The target was the bacterial HTH-type transcriptional repressor CytR.

Target sequence: MPCVNPDNLQGGYLATRHLIEQGRSRIAFLASTLAHYSIHQREKGYRKALYEAKLLMPPEYEAIALPQLDTEHSLLQALNELFTLPEPPDAIFAYNDATALLVLQCCAQRGLRVPEDVAVVGFDDIETAAWSQPPLTTVAVDKERLGCEALNLLLSNEPPSMRLLPVELVIRESSACR

Starting minibinder: SKEYEIKHYKRKFKLAKKRLKRQPGVSEKDVDEKLELFDKEVDKLRDLDLDDMIDKIYELFTKYVEELVNR

Modelled complex:
């Protein structure tokens, strides 16, 4: 019953808009689960950005791992399916940084250069995102503010409501091609 | 449009079919039956607004994957 969330839709939109602005045209979305409100909102933002740019991809570019099967293995299978498409993606928006880091690992194993061959963007701005190879572009939310706002809602005696905290894109080498 | 979104999500979840059929203890027949039921149940969601419809579609597919895997 979360009352305070990152603006996941705007985050997905910003991540995808950035990739479009970097000249990518076959942008995939990769999720590791079906069930969470935040993932649906990030996907909506992804699809909204692509729709506005007339780059909306067929469903084959929206890969879903099924973690009920085997968390890491299911992600690698979903990635393999993306990379074996007739026109493989030139960018991947992974629903979170943990997933994006596995994408970086998979690209390295396949000899694919990031960002030159495939750009990669994540979500969360976890501490390791800044030190991956390459460092990972990701969507950040102020985690201290998220905690403070949740506490304020608990203490306020107001009816519960959903509050969305602003997000911003932290651009790193995984998506910025010079 | 709602019809475009319904078609999109039916296709998206049908693509998971191959991996579901490869799961030990999961019957190919049961997967096919659940996917057909999924399509029928999704068609009933047309009266919801777009955001609610999409949320329900995800809930429905998650439920069916859990039922197939957990028996």
């Amino acid at each position: 019953m979360p009352c305070v969330n990152p603006d996941n839709l705007q985050g997905g939109y910003l991540a995808t808009r950035h990739l479009i602005e970097q000249g990518r045209s076959r942008i995939a979305f990769l999720a590791s689960t079906l069930a969470h409100y935040s993932i649906h909102q990030r996907e909506k933002g992804y699809r909204k950005a692509l729709y506005e740019a007339k780059l909306l991809m067929p469903p084959e570019y929206e890969a879903i791992a099924l973690p009920q099967l085997d968390t890491e293995h299911s992600l690698l299978q979903a990635l393999n399916e993306l990379f074996t498409l007739p026109e493989p993606p030139d960018a991947i928006f992974a629903y979170n940084d943990a997933t994006a880091l596995l994408v970086l690992q998979c690209c390295a194993q396949r000899g694919l250069r990031v960002p030159e061959d495939v750009a990669v963007v994540g979500f969360d701005d976890i501490e390791t995102a800044a030190w991956s190879q390459p460092p990972l572009t990701t969507v950040a939310v102020d985690k201290e503010r998220l905690g403070c706002e949740a506490l304020n809602l608990l203490l306020s005696n107001e009816p519960p409501s959903m509050r969305l905290l602003p997000v911003e894109l932290v651009i790193r080498e995984s998506s910025a091609c010079r | 449009s709602k019809e475009y979104e319904i078609k999109h999500y039916k296709r998206k979840f049908k693509l998971a079919k191959k991996r579901l059929k490869r799961q030990p203890g999961v019957s190919e027949k049961d997967v096919d039956e659940k996917l057909e039921l999924f399509d029928k149940e999704v068609d009933k969601l047309r009266d919801l607004d777009l955001d609610d419809m999409i949320d329900k579609i995800y809930e429905l597919f998650t439920k069916y994957v859990e039922e197939l895997v957990n028996r």

All structures, and all verdicts on whether binding rose, fell or held, were computed rather than measured.

## Mutant 1: F61Q

F61Q, in binder helix 3, increased predicted affinity over the starting design. Phe61 had rested against target Leu34, which the glutamine only grazed. Elsewhere, binder Lys12 reached target Pro59 and binder Asp55 hydrogen-bonded to target His40. Binder Phe13 and Arg19 lost contact with target Ile64 and Gln77, respectively, and binder Tyr58 lost its hydrogen bond to target Glu43. This mixed exchange did not clearly explain the gain. The mutant became the incumbent.

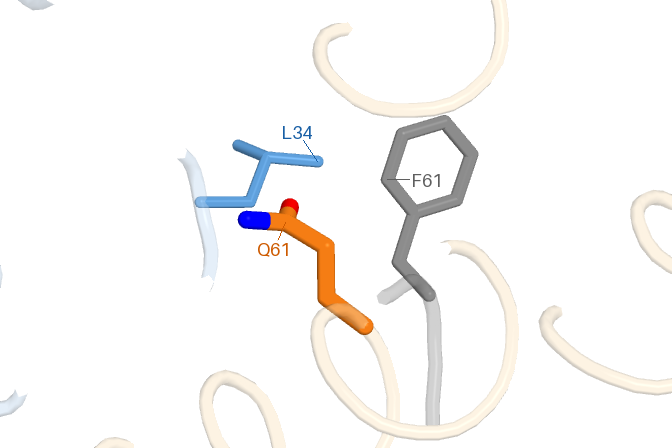
F61Q beside target Leu34, with the old side chain in gray, the new one in orange and the target in blue. The close-ups each come from a single predicted structure, whose polar contacts are dashed; the text goes by what most predictions agree on, which may be fewer bonds.

## Mutant 2: Q23I

Adding Q23I, in the loop after binder helix 1, improved the modelled interface. Gln23 had lain against target Leu69, whereas the isoleucine found no lasting partner, so the benefit was probably indirect. Binder Lys18 gained a salt bridge to target Glu81, and binder Tyr58 settled against target Glu43 and Lys44. Binder Asp51 gave up its salt bridge to target Lys44, and binder Asp55 its hydrogen bond to target His40. The incumbent now carried F61Q and Q23I.

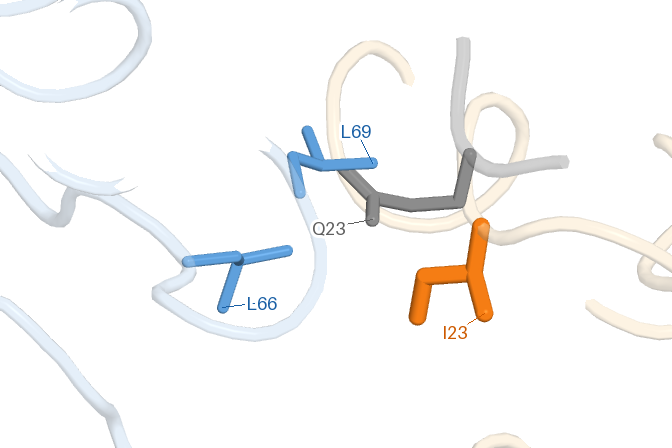
Q23I with target Leu66 and Leu69.

## Mutant 3: H8F

Computed binding went down with H8F in binder helix 1. His8 had hydrogen-bonded to target Arg47 and Glu62 while sitting against Arg47 and Pro59. Phenylalanine touched all of these and target Pro58, but its ring had no donor or acceptor, and the added surface apparently could not replace the polar bonds. Binder Tyr58 also left target Lys44, while binder Asp55 regained its hydrogen bond to target His40. The incumbent kept His8.

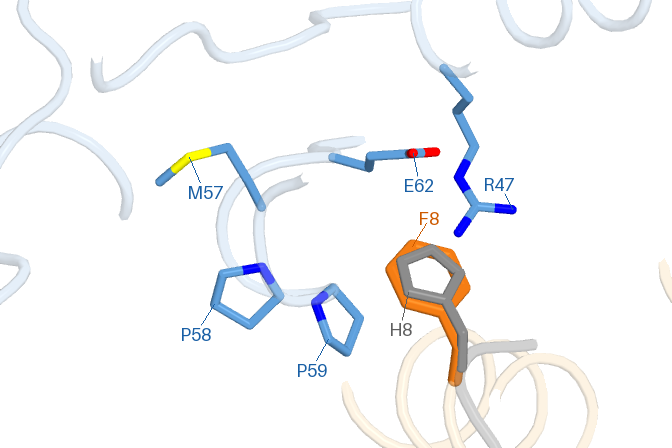
H8F among target Arg47, Pro58, Pro59 and Glu62.

## Mutant 4: L68V

L68V, near the end of binder helix 3, brought a predicted loss and was dropped. Neither leucine nor valine held a consistent contact with the target, though the salt bridge from binder Lys18 to target Glu81 disappeared. The local contacts offered no explanation. Valine, shorter and branched close to the backbone, may have supported the binder's helix less well.

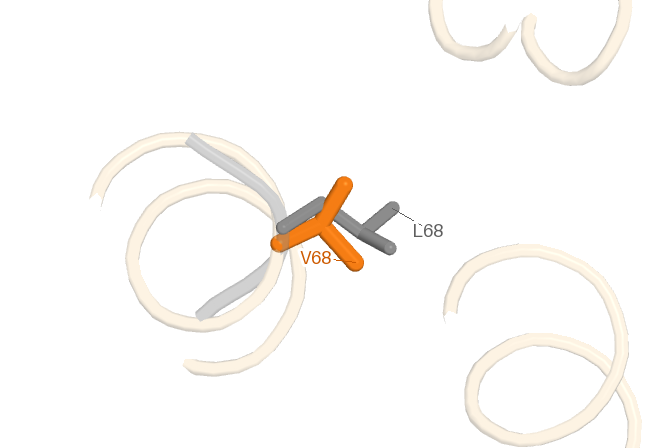
L68V on the binder, with no target residue near enough to be drawn.

## Mutant 5: E5K

The helix 1 mutation E5K was predicted to destabilize the complex severely. Binder Glu5 had formed a salt bridge with target Arg47. The mutant could not be placed reliably on the target, so its contacts were unknown. The likely cause was the charge reversal, which would turn attraction to the arginine into repulsion. The incumbent stood.

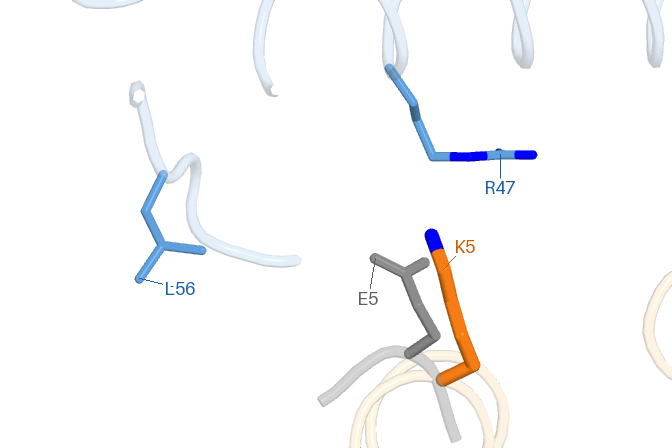
The site of E5K, with target Arg47 and Leu56.

## Mutant 6: Y58S

With Y58S in binder helix 3, predicted affinity decreased. Tyr58 had stretched across His40, Glu43 and Lys44 on a target helix and hydrogen-bonded to Glu43. Serine kept only the His40 contact, presumably being too short to cover that surface or bring its hydroxyl to the glutamate. Binder Asp51 recovered its salt bridge to target Lys44, but binder Arg22 lost a hydrogen bond to target Gln77. Tyr58 was retained.

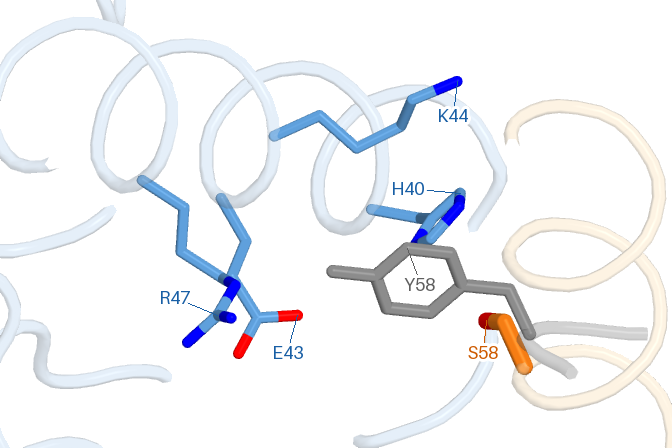
Y58S facing target His40, Glu43, Lys44 and Arg47.

## Mutant 7: H8L

The modelled interface deteriorated sharply with H8L, which was set aside. Leucine preserved the histidine's packing against target Arg47 and Pro59, but not its hydrogen bonds to Arg47 and Glu62. Binder Tyr58 lost its packing against target Glu43 and Lys44 and gained a hydrogen bond to the backbone of target His36. Both nonpolar replacements at binder position 8 had now fared worse, suggesting that this charged patch needed a hydrogen-bonding partner.

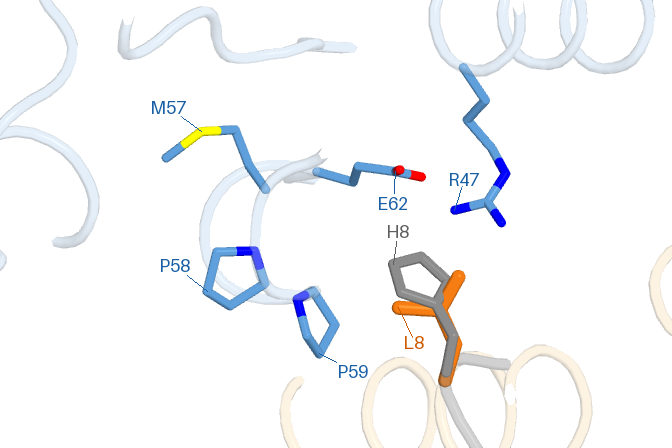
H8L shown with target Arg47, Pro59 and Glu62.

## Mutant 8: D55W

D55W, in binder helix 3, produced a large predicted loss. The aspartate's salt bridge to target Lys44 gave way to tryptophan contacts with target His36, Tyr37 and His40, and binder Tyr58 also parted from that lysine. A broad aromatic surface seemed a poor substitute for the charge pair, although its bulk could have contributed too. The incumbent was unchanged.

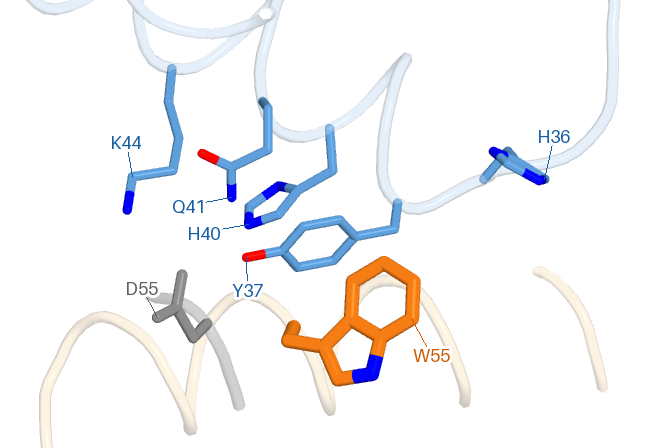
D55W near target His36, Tyr37, His40 and Lys44.

## Mutant 9: R19T

R19T, in binder helix 1, left computed binding about level. Arg19 had made a salt bridge to target Glu81, a hydrogen bond to the backbone of target Ile64, and contacts with target Leu66 and Ala78. Threonine retained only Leu66. The contacts did not explain why so much could be spared, though the cost of ordering and desolvating a long arginine might have offset its bonds. The mutation was not adopted.

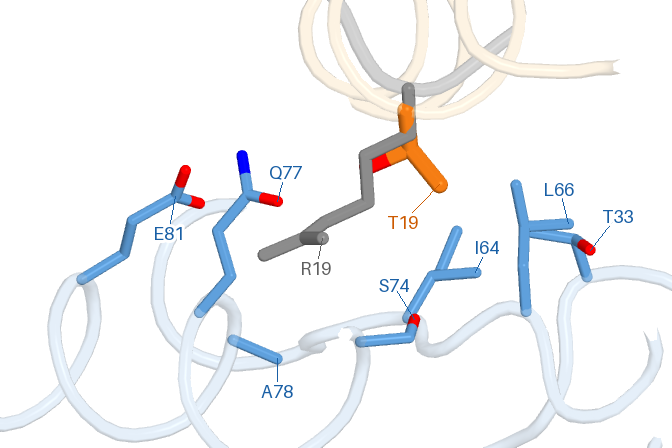
R19T with target Ile64, Leu66, Ala78 and Glu81.

## Mutant 10: L20F

Predicted affinity was essentially unchanged by L20F, late in binder helix 1. Leucine and phenylalanine both leaned on Leu66 in a target loop, suggesting that either hydrophobic shape could serve. Binder Val69 lost touch with target Gln68 at no evident net cost. Leu20 stayed in the incumbent.

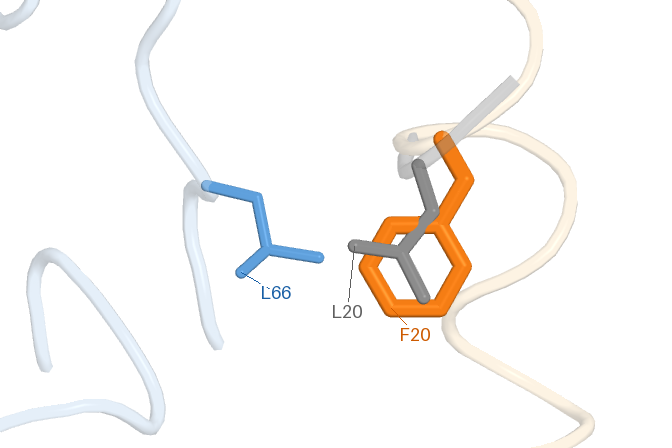
L20F next to target Leu66.

## Mutant 11: R22K

R22K, at the end of binder helix 1, gave no clear predicted gain or loss. The arginine's hydrogen bond to target Gln77 was replaced by a lysine contact with target Leu69. With the positive charge preserved, this looked like an even trade, and Arg22 was kept.

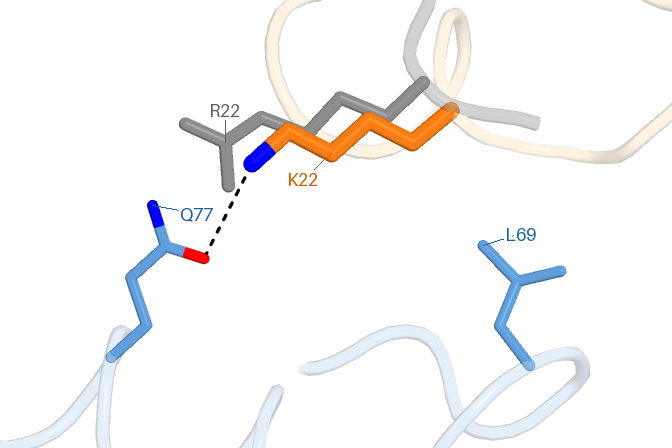
R22K alongside target Leu69 and Gln77.

## Mutant 12: D55A

Computed binding went down steeply with D55A. Alanine lost the salt bridge to target Lys44 and merely brushed target His40. Binder Tyr58 left Lys44 as well, and binder Lys18 separated from target Glu81. Binder Asp51 paired with Lys44, and binder Ile23 and Ile54 reached target Leu69 and His40, respectively, without making up the deficit. Since small and bulky replacements both did badly, the missing carboxylate was the likeliest shared cause. Asp55 remained.

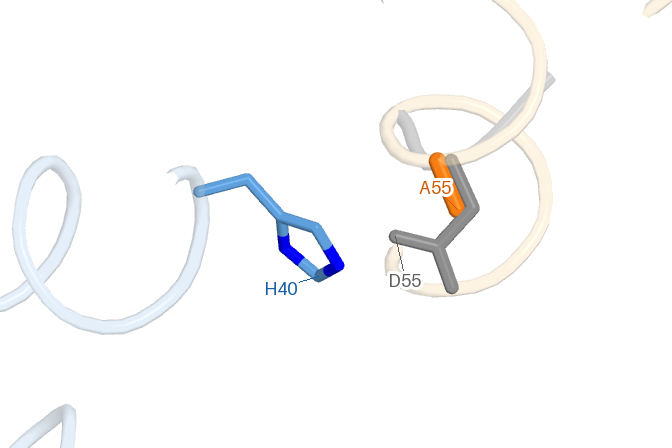
D55A by target His40, with the old binder superimposed on the new pose.

## Mutant 13: L15F

L15F, within binder helix 1, greatly decreased predicted affinity and was discarded. Leu15 had nestled against target Pro59 and Glu60, but phenylalanine met only Glu60. The links from binder Lys18 to target Glu81 and from binder Tyr58 to target Lys44 vanished. New hydrogen bonds joined binder Asp55 to target His40 and binder Thr62 to the backbone of target Leu34. Changes along both helices suggested that the larger ring fitted poorly and shifted the binder.

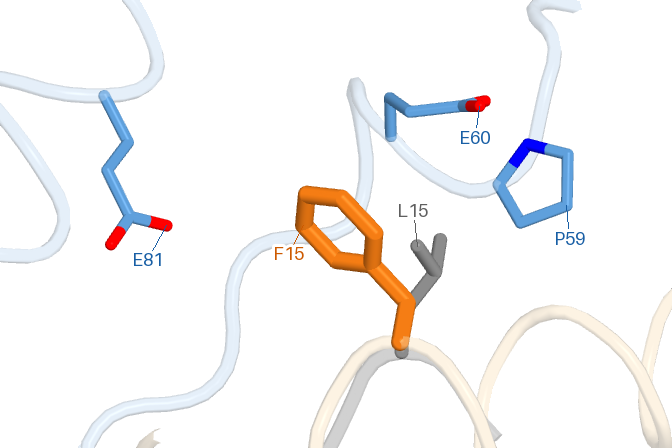
L15F with target Pro59, Glu60 and Glu81.

## Mutant 14: Y4F

The modelled interface held steady with Y4F, near the start of binder helix 1. Both rings lay against target Leu56, and no other contact changed, so the tyrosine hydroxyl appeared dispensable. The mutation was not carried forward.

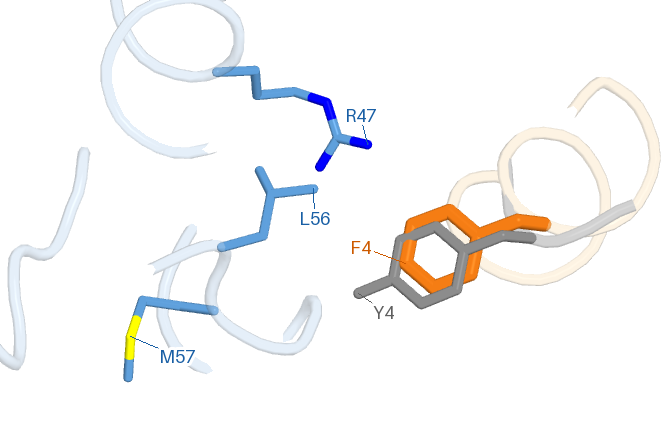
Y4F near target Arg47, Leu56 and Met57.

## Mutant 15: Y58R

Y58R was predicted to destabilize the complex strongly. Like the tyrosine, arginine contacted target His40 and Lys44. It replaced the packing and hydrogen bond at target Glu43 with a salt bridge and bonded to the His40 backbone, but it also brought positive charge close to target Arg47. That repulsion, along with the loss of the ring, probably outweighed the new bonds. Taken with Y58S, this pointed to a preference for a large, neutral aromatic residue. The incumbent kept its tyrosine.

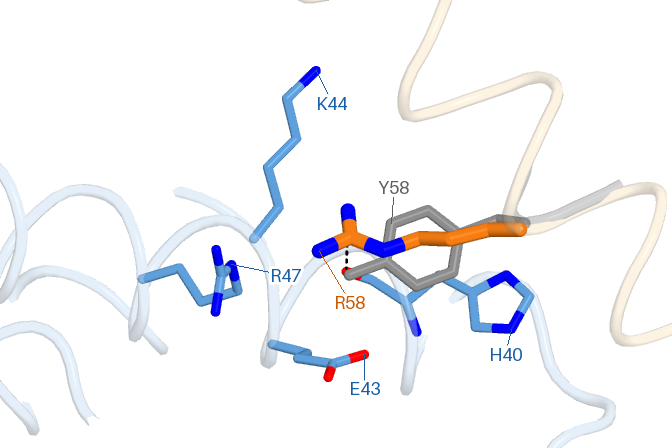
Y58R among target His40, Glu43, Lys44 and Arg47.

## Final design

The best design carried F61Q and Q23I, which together gave a large predicted gain over the start.

Final sequence: SKEYEIKHYKRKFKLAKKRLKRIPGVSEKDVDEKLELFDKEVDKLRDLDLDDMIDKIYELQTKYVEELVNR

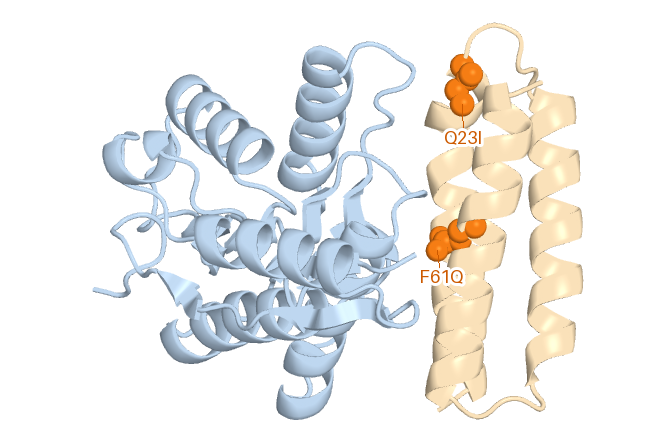
The whole final complex, with CytR in pale blue, the binder in pale orange and its changed side chains, Gln61 and Ile23, as orange spheres.

## What CytR wanted from a binder

On binder helix 1, the predictions favored an acidic residue at position 5 for target Arg47, a hydrogen-bonding histidine at 8 for target Arg47 and Glu62, and leucine at 15 against target Pro59 and Glu60. On helix 3, they favored aspartate at 55 for target Lys44 and tyrosine at 58 across target His40, Glu43 and Lys44. Salt bridges also joined binder Arg11 to target Glu60 and binder Lys12 to target Glu43 and Glu62, but these positions were never varied.

Binder positions 4, 19, 20 and 22 each tolerated the replacement tried. Glutamine at 61 and isoleucine at 23 were preferred despite making less direct contact, possibly because they let other residues seat better. The changes to avoid, by these predictions, were positive charge near target Arg47 at binder position 5 or 58, nonpolar residues at 8, a bulky ring at 15, loss of the acid at 55, a short side chain at 58 and valine at 68.